# Antibody Fv variants against the glycine cleavage system H protein

Target, glycine cleavage system H protein: MLKYTEEHEWLNVEGDIATIGITQHAATQLGDLVFVELPKIGASLKKGAAAAVVESVKTASDVYAPLDGSVVEINQPVADDPTIISADPLGRGWLYKLRVANLADLDGFLDEAAYANLIA

Starting Fv, numbered sequentially along each chain: VH: EVQLVQSGAEVKKPGSSVKVSCKASGYTKTSRNRHWVRQAPGQGLEWIGEIYIYTGSTKYNQKFKDRATLTVDKSTSTAYMELSSLRSEDTAVYYCARGPGKLFADEEEVWGQGTLVTVSS VL: DIQMTQSPSSVSASVGDRVTITCKASQSISKNLAWYQQKPGKSPKLLIYKTGNLQSGVPSRFSDSGSGTDFTLTISSLQPEDFATYFCQQDYEYPYTFGGGTKVEIK

In silico complex, binder last:
Amino acid sequence: MLKYTEEHEWLNVEGDIATIGITQHAATQLGDLVFVELPKIGASLKKGAAAAVVESVKTASDVYAPLDGSVVEINQPVADDPTIISADPLGRGWLYKLRVANLADLDGFLDEAAYANLIA
Amino acid sequence: EVQLVQSGAEVKKPGSSVKVSCKASGYTKTSRNRHWVRQAPGQGLEWIGEIYIYTGSTKYNQKFKDRATLTVDKSTSTAYMELSSLRSEDTAVYYCARGPGKLFADEEEVWGQGTLVTVSS
Amino acid sequence: DIQMTQSPSSVSASVGDRVTITCKASQSISKNLAWYQQKPGKSPKLLIYKTGNLQSGVPSRFSDSGSGTDFTLTISSLQPEDFATYFCQQDYEYPYTFGGGTKVEIK
Repeated sequence: MLKYTEEHEWLNVEGDIATIGITQHAATQLGDLVFVELPKIGASLKKGAAAAVVESVKTASDVYAPLDGSVVEINQPVADDPTIISADPLGRGWLYKLRVANLADLDGFLDEAAYANLIA
Repeated sequence: EVQLVQSGAEVKKPGSSVKVSCKASGYTKTSRNRHWVRQAPGQGLEWIGEIYIYTGSTKYNQKFKDRATLTVDKSTSTAYMELSSLRSEDTAVYYCARGPGKLFADEEEVWGQGTLVTVSS
Repeated sequence: DIQMTQSPSSVSASVGDRVTITCKASQSISKNLAWYQQKPGKSPKLLIYKTGNLQSGVPSRFSDSGSGTDFTLTISSLQPEDFATYFCQQDYEYPYTFGGGTKVEIK
């Protein structure tokens, strides 16, 4: 189940696990990434807390946790090679996986059509 | 130029409620969020909460969570902040603001003109 | 909640002076710090966001520095329109919190 935030993150939810990344629109706007800092496995994240950092040659930006949860997996390959995110942000460029604290929180996100309207 | 226009000043009695509106003009259809911040006379700024226009998703300062209600009417690009069980210490100027994008700066921050709410018996 | 301690509470300065305002967070906020200017009877105006990012239209005499807990706003050569109250604000975690403000007054 693919969902989006108004801050240009995507979530793919399977059971109580959400895979988190940045949207294609965000990847295009940020340009080529040169550095990524991922959250620590086991970290407890609150909605709106900084979870990861993505950095282009111009600036560094925070990627915020879209909901409360704990980090269960990180995509170490993108930390080793941030260009993966630039090339395939919805696929191989995922950032981390979060065990969702409260499944009811999943109701507060945009679907694909709503996100397309946001960025039009 | 983008503007946030807030409803006019209000005088309220203790125990009543107030609902302040915040309407966007000059915006694209995709206004991201509205923050609500208040400033008591001669004091600093206090964040009340945030609402995302399209989803209605909210986050509240715990101090206000039992009394504040943030809502939106996305058809008119209008956000609302309702504060109930008013007390004299709720006398303040209430501001709405749209923050810049968090991941990248796709919109500039804009503040409304403020709405004075006076709570007195 | 993250406490933002701002100093000084006021400063008297002359046009042309260098003014420095500090802001201290009760825990690390990385670079998630904004600076606002507020004139009497007006809403706050964003000057700098995410430490180091000057808002469009803000004069280059405004700059900031810091990371973690200690942050500084500098006005390199004070102008008549800079007499105002300045606030820092963290947006690292909810609830967002502001410093107590620094009033910059004409000497």

All structures and effects on binding described here are computed predictions, not measurements.

## VH Tyr54Glu

For the VH Tyr54Glu variant, the predicted strength of binding shrinks. The tyrosine, in CDR-H2, rests against target Leu110 and Ala114, whereas the mutant cannot be placed on the target with confidence. A charged carboxylate is probably a poor substitute for a ring beside these nonpolar side chains. The starting Fv remains the parent sequence.

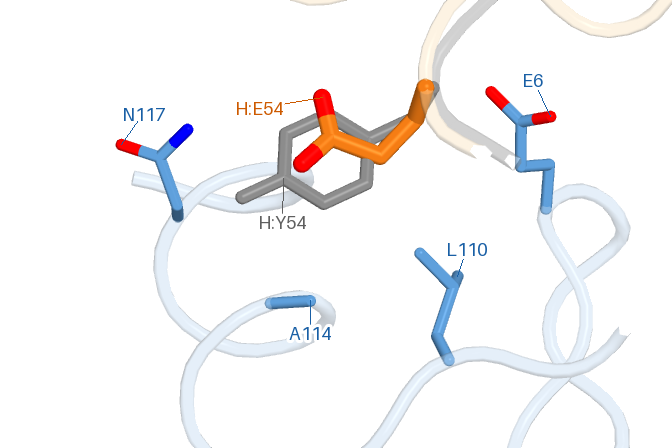
VH Tyr54Glu laid onto the parent's pose, with the old side chain gray, the new one orange, and target Glu6, Leu110, Ala114 and Asn117 blue. These views use one predicted model apiece and draw its polar contacts as dashes; the text counts only contacts that most of the models share.

## VH Phe104Asn

The computed effect of VH Phe104Asn on binding is negative. From CDR-H3, the phenyl ring contacts target His8 and the helical residues Ala26 and Gln29. The mutant has no reliable pose, plausibly because a small polar amide cannot cover the same surface, and the edit is dropped.

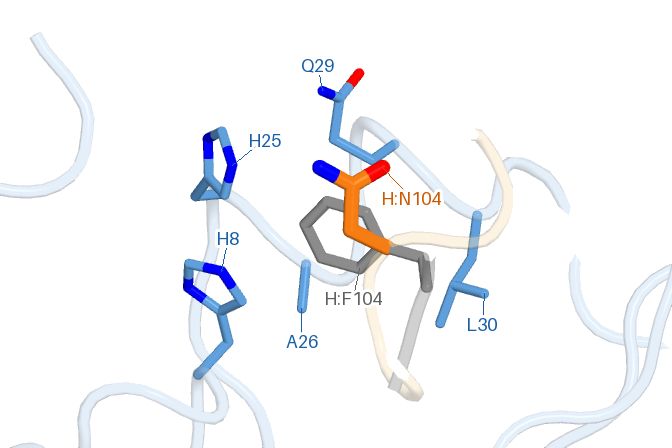
VH Phe104Asn beside target His8, Ala26 and Gln29.

## VH Arg32Asn

Introduced into CDR-H1, VH Arg32Asn compromises the predicted affinity. The arginine forms a salt bridge with target Glu7 and a hydrogen bond to the backbone of target Glu6. Asparagine is neutral and probably too short to serve this acidic loop, and the mutant's placement is uncertain. Arginine is retained.

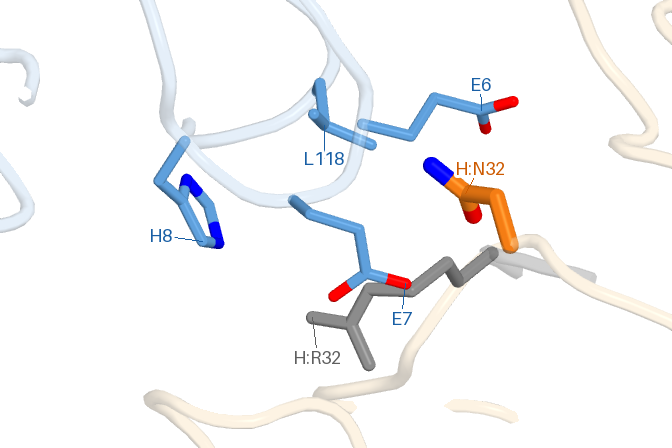
VH Arg32Asn laid onto the parent's pose, near target Glu6, Glu7 and His8.

## VH Tyr54His and VH Lys59Tyr

With VH Tyr54His and VH Lys59Tyr together in CDR-H2, the modelled strength of binding grows. VH His54 trades the tyrosine's contacts with target Leu110 and Ala114 for Glu6 and Leu118, and its backbone hydrogen-bonds to Glu6. VH Tyr59 lies against target Lys47, where the lysine had no stable partner and may have been repelled. Nearby, VH Thr55 gains packing and hydrogen bonds with target Glu6, while VH Ser57 loses its bond to target Lys47.

Neither edit can be credited separately, and both enter the parent sequence.

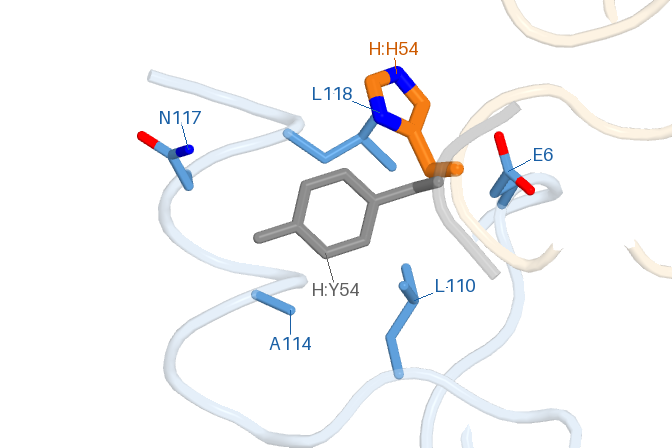
VH Tyr54His with target Glu6, Leu110, Ala114 and Leu118.

## VH Leu103Val

The predicted effect of VH Leu103Val on binding is strongly negative. This CDR-H3 leucine nestles among target His8, Ile22 and Leu30, with its backbone hydrogen-bonded to target Ser61. No dependable complex emerges with valine, and the edit is discarded. Since valine is also nonpolar, the loss suggests that reach and shape matter here: it is shorter and branches closer to the backbone.

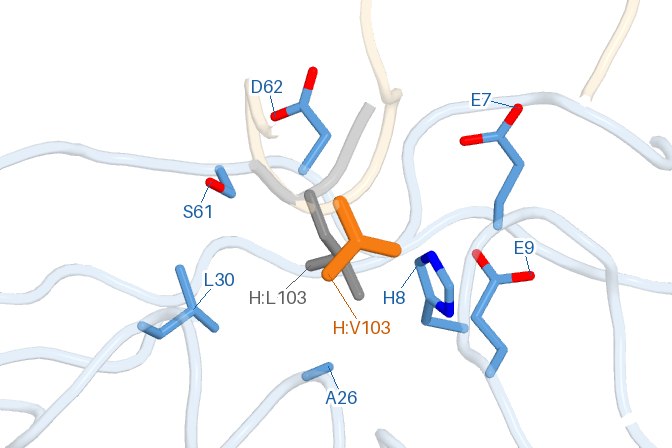
VH Leu103Val among target His8, Leu30 and Ser61.

## VH Phe104Leu

Introduced into the binder, VH Phe104Leu roughly conserves the expected affinity. Leucine keeps the ring's contacts with target His8, Ala26 and Gln29 and adds Leu30. Elsewhere, a hydrogen bond appears between the backbones of VL Tyr92 and target Ala50, and VH Lys29 loses its bond to the backbone of target Ala120. Set beside the asparagine mutant, this suggests a need for hydrophobic bulk more than aromaticity. With no clear gain, phenylalanine stays.

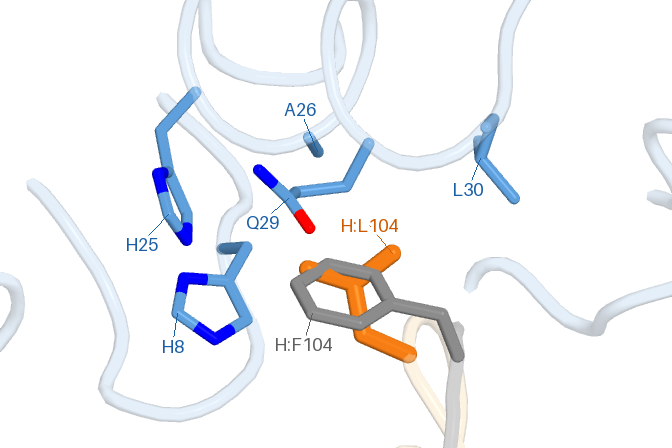
VH Phe104Leu beside target His8, Ala26, Gln29 and Leu30.

## VH Arg32Asn and VH Leu103Ser

For the mutant combining VH Arg32Asn and VH Leu103Ser, predicted binding weakens sharply. In the parent sequence, the arginine touches target Glu6 and pairs with Glu7, while the leucine meets target His8, Ile22 and Leu30. Short polar replacements presumably sacrifice both charge pairing and hydrophobic packing, but no trustworthy pose is available and their shares of the loss are unresolved. Neither is kept.

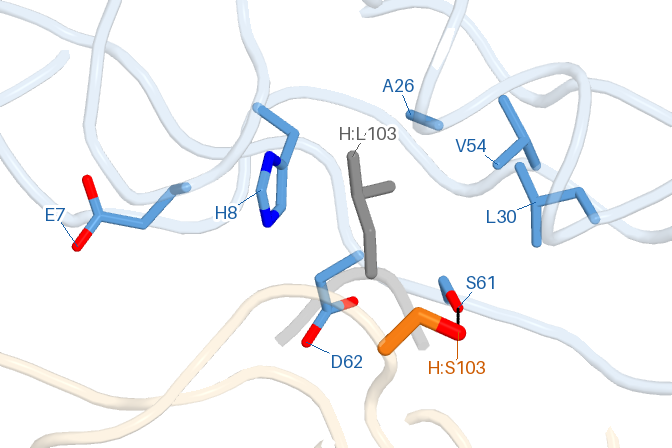
VH Leu103Ser with target His8, Leu30 and Ser61.

## VL Ser30Arg

The computed effect of VL Ser30Arg on binding is strongly positive. The CDR-L1 serine makes no lasting contact, whereas arginine reaches the target's strands, lying against Val53 and forming a salt bridge with Asp62. Its long, positively charged side chain appears well matched to a nonpolar residue beside an acid. VL Tyr92 also gains contact with target Asp62, and VH Ser57 recovers its hydrogen bond to target Lys47. The edit joins the parent sequence.

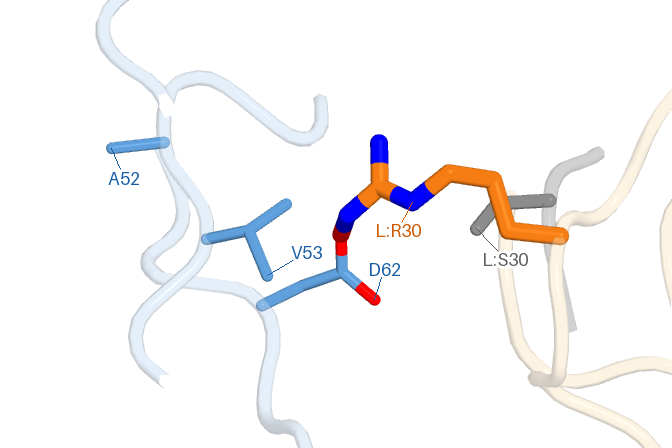
VL Ser30Arg near target Ala52, Val53 and Asp62.

## VH Tyr59Glu

Placed in CDR-H2, VH Tyr59Glu severely compromises the modelled affinity. Tyrosine covers the target loop at Lys47 and Gly48, but glutamate only grazes Lys47, so the opposite charge apparently cannot replace the ring's packing. VL Tyr92 also loses contact with target Asp62. New contacts from VH Thr55 to target Gly108 and Phe109, and from VL Asn32 to target Tyr64, do not compensate, and tyrosine is retained.

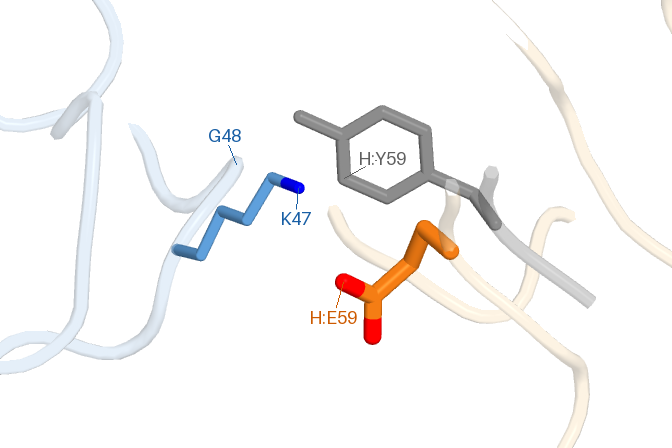
VH Tyr59Glu beside target Lys47 and Gly48.

## VL Arg30Lys

For the VL Arg30Lys variant, the expected strength of binding shrinks. Lysine preserves the salt bridge with target Asp62 but gives up the contact with target Val53. Charge therefore seems to be only part of the contribution of arginine, whose broader side chain also supplies packing. The parent sequence is unchanged.

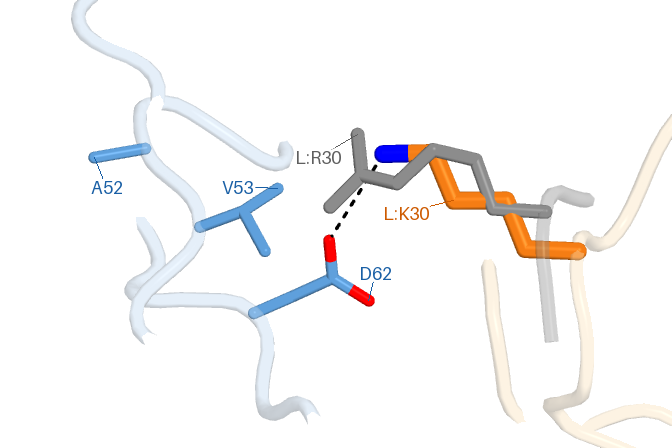
VL Arg30Lys near target Ala52, Val53 and Asp62.

## VH Leu103Tyr and VL Asp91Gly

The joint effect of VH Leu103Tyr and VL Asp91Gly on binding is predicted to be strongly negative. In the parent sequence, the leucine engages target His8, Ile22 and Ser61, and the backbone of the CDR-L3 aspartate hydrogen-bonds to target Tyr64. The mutant finds no convincing binding mode. Tyrosine may be too large for the leucine's site and glycine may loosen CDR-L3, but the effects cannot be separated. Both edits are dropped.

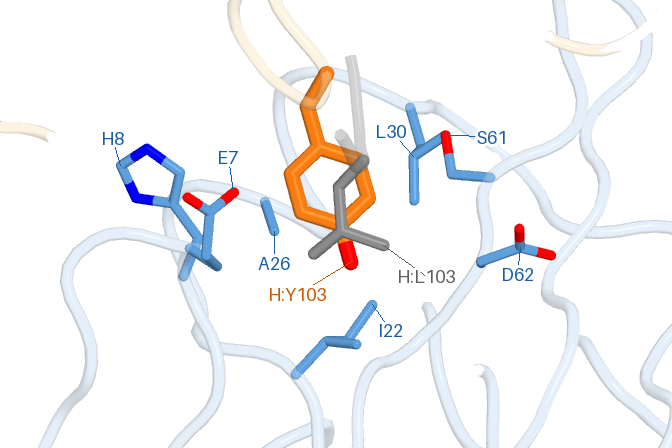
VH Leu103Tyr among target His8, Ile22, Leu30 and Ser61.

## VH Ser57Val

Introduced into CDR-H2, VH Ser57Val leaves the computed affinity about the same. The serine's hydrogen bond to target Lys47 gives way to valine packing against target Gly108, and VH Thr55 picks up target Phe109. Either the exchange is about even or the position contributes little. Serine stays.

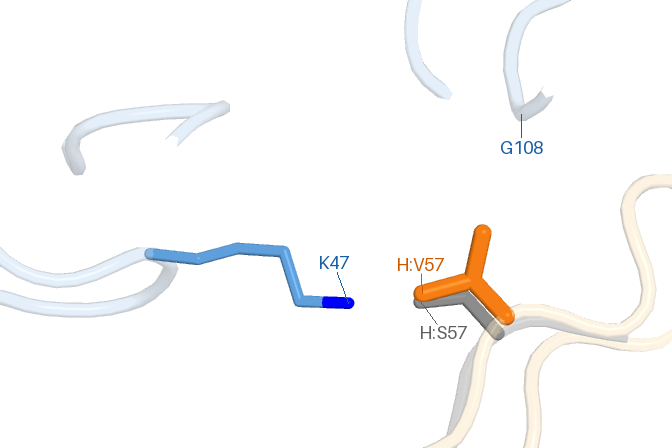
VH Ser57Val with target Lys47 and Gly108.

## VL Asp91Val

With VL Asp91Val, the predicted strength of binding declines. The backbone hydrogen bond to target Tyr64 is replaced by a glancing contact, and VL Tyr92 leaves target Asp62, although VH Leu103 regains target Leu30. Because the lost bond comes from the main chain, the branched valine may act by shifting CDR-L3. The edit is not carried forward.

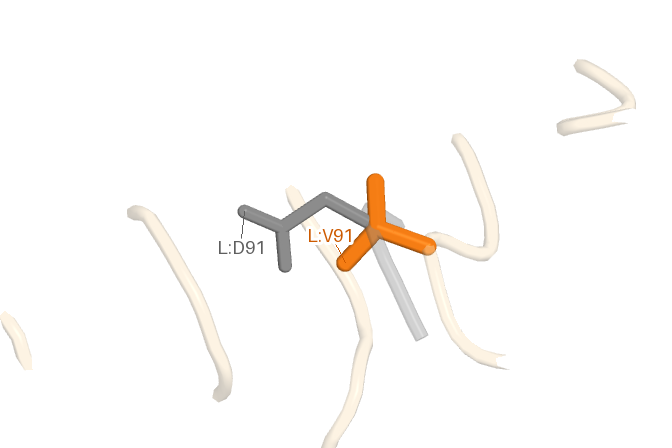
VL Asp91Val, with no target residue close enough to be drawn.

## VH Phe104Asp and VL Arg30Ser

The modelled effect of VH Phe104Asp with VL Arg30Ser on binding is strongly negative. The phenylalanine's contacts with target His8, Ala26 and Gln29 disappear, as do the arginine's with target Val53 and Asp62. Neither replacement engages the target consistently, and the Fv adopts a different pose. Restoring serine undoes a large earlier gain, so the cost of the aspartate itself is unclear. The parent sequence stands.

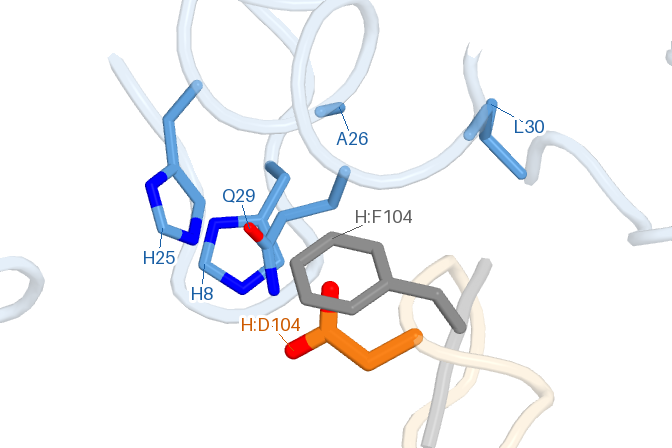
VH Phe104Asp with target His8, Ala26 and Gln29.

## VH Gly99Phe

Introduced into CDR-H3, VH Gly99Phe improves the predicted affinity. Neither glycine nor phenylalanine makes a persistent contact with the target, so the contacts do not explain the gain. The larger residue might steady the loop, though this is conjecture. The edit is adopted.

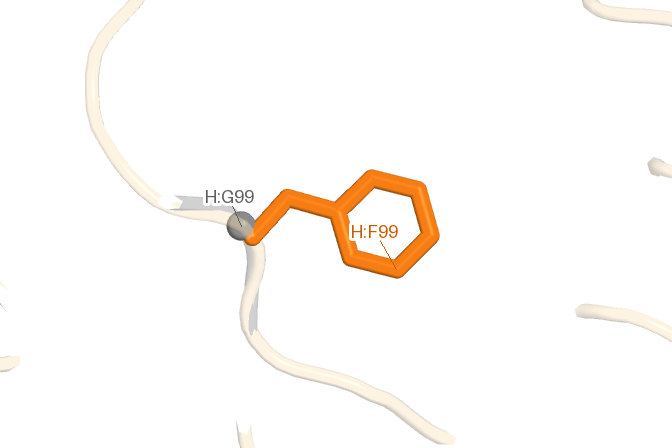
VH Gly99Phe, with no target residue near enough to be shown.

## The final design and what the predictions favor

The best design carries VH Tyr54His, VH Lys59Tyr, VH Gly99Phe and VL Ser30Arg. It has a confidently modelled interface and is predicted to bind far better than the starting Fv.

Final sequence: VH: EVQLVQSGAEVKKPGSSVKVSCKASGYTKTSRNRHWVRQAPGQGLEWIGEIYIHTGSTYYNQKFKDRATLTVDKSTSTAYMELSSLRSEDTAVYYCARFPGKLFADEEEVWGQGTLVTVSS VL: DIQMTQSPSSVSASVGDRVTITCKASQSIRKNLAWYQQKPGKSPKLLIYKTGNLQSGVPSRFSDSGSGTDFTLTISSLQPEDFATYFCQQDYEYPYTFGGGTKVEIK

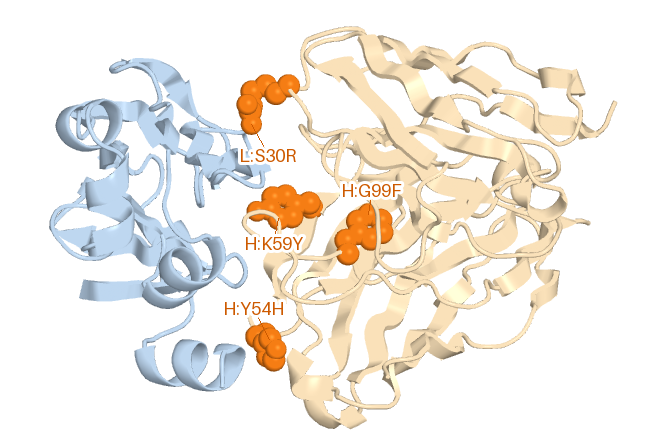
The final complex, with the target pale blue, the binder pale orange and the side chains that differ from the start as orange spheres.

The predictions favor a hydrophobic CDR-H3 tip supported by arginines that meet the target's acids. Leucine is preferred at VH 103, against target His8 and Ile22, while either phenylalanine or leucine serves at VH 104, against target Ala26 and Gln29. VH Arg32 pairs with target Glu7, and VL Arg30 pairs with target Asp62 while covering Val53.

Around these positions, the predictions favor VH His54 together with VH Tyr59, their rings lying against target Glu6 and Lys47 respectively. They also prefer aspartate at VL 91, whose backbone bonds to target Tyr64, and phenylalanine at VH 99, for reasons that remain unclear. VH 57 accepts serine or valine.

The substitutions to avoid, by the same predictions, are glutamate at VH 54 or VH 59, asparagine at VH 32 or VH 104, and valine at VL 91. Even conservative edits such as VH Leu103Val and VL Arg30Lys are disfavored, which suggests that this target asks for a matching shape as well as matching hydrophobicity or charge.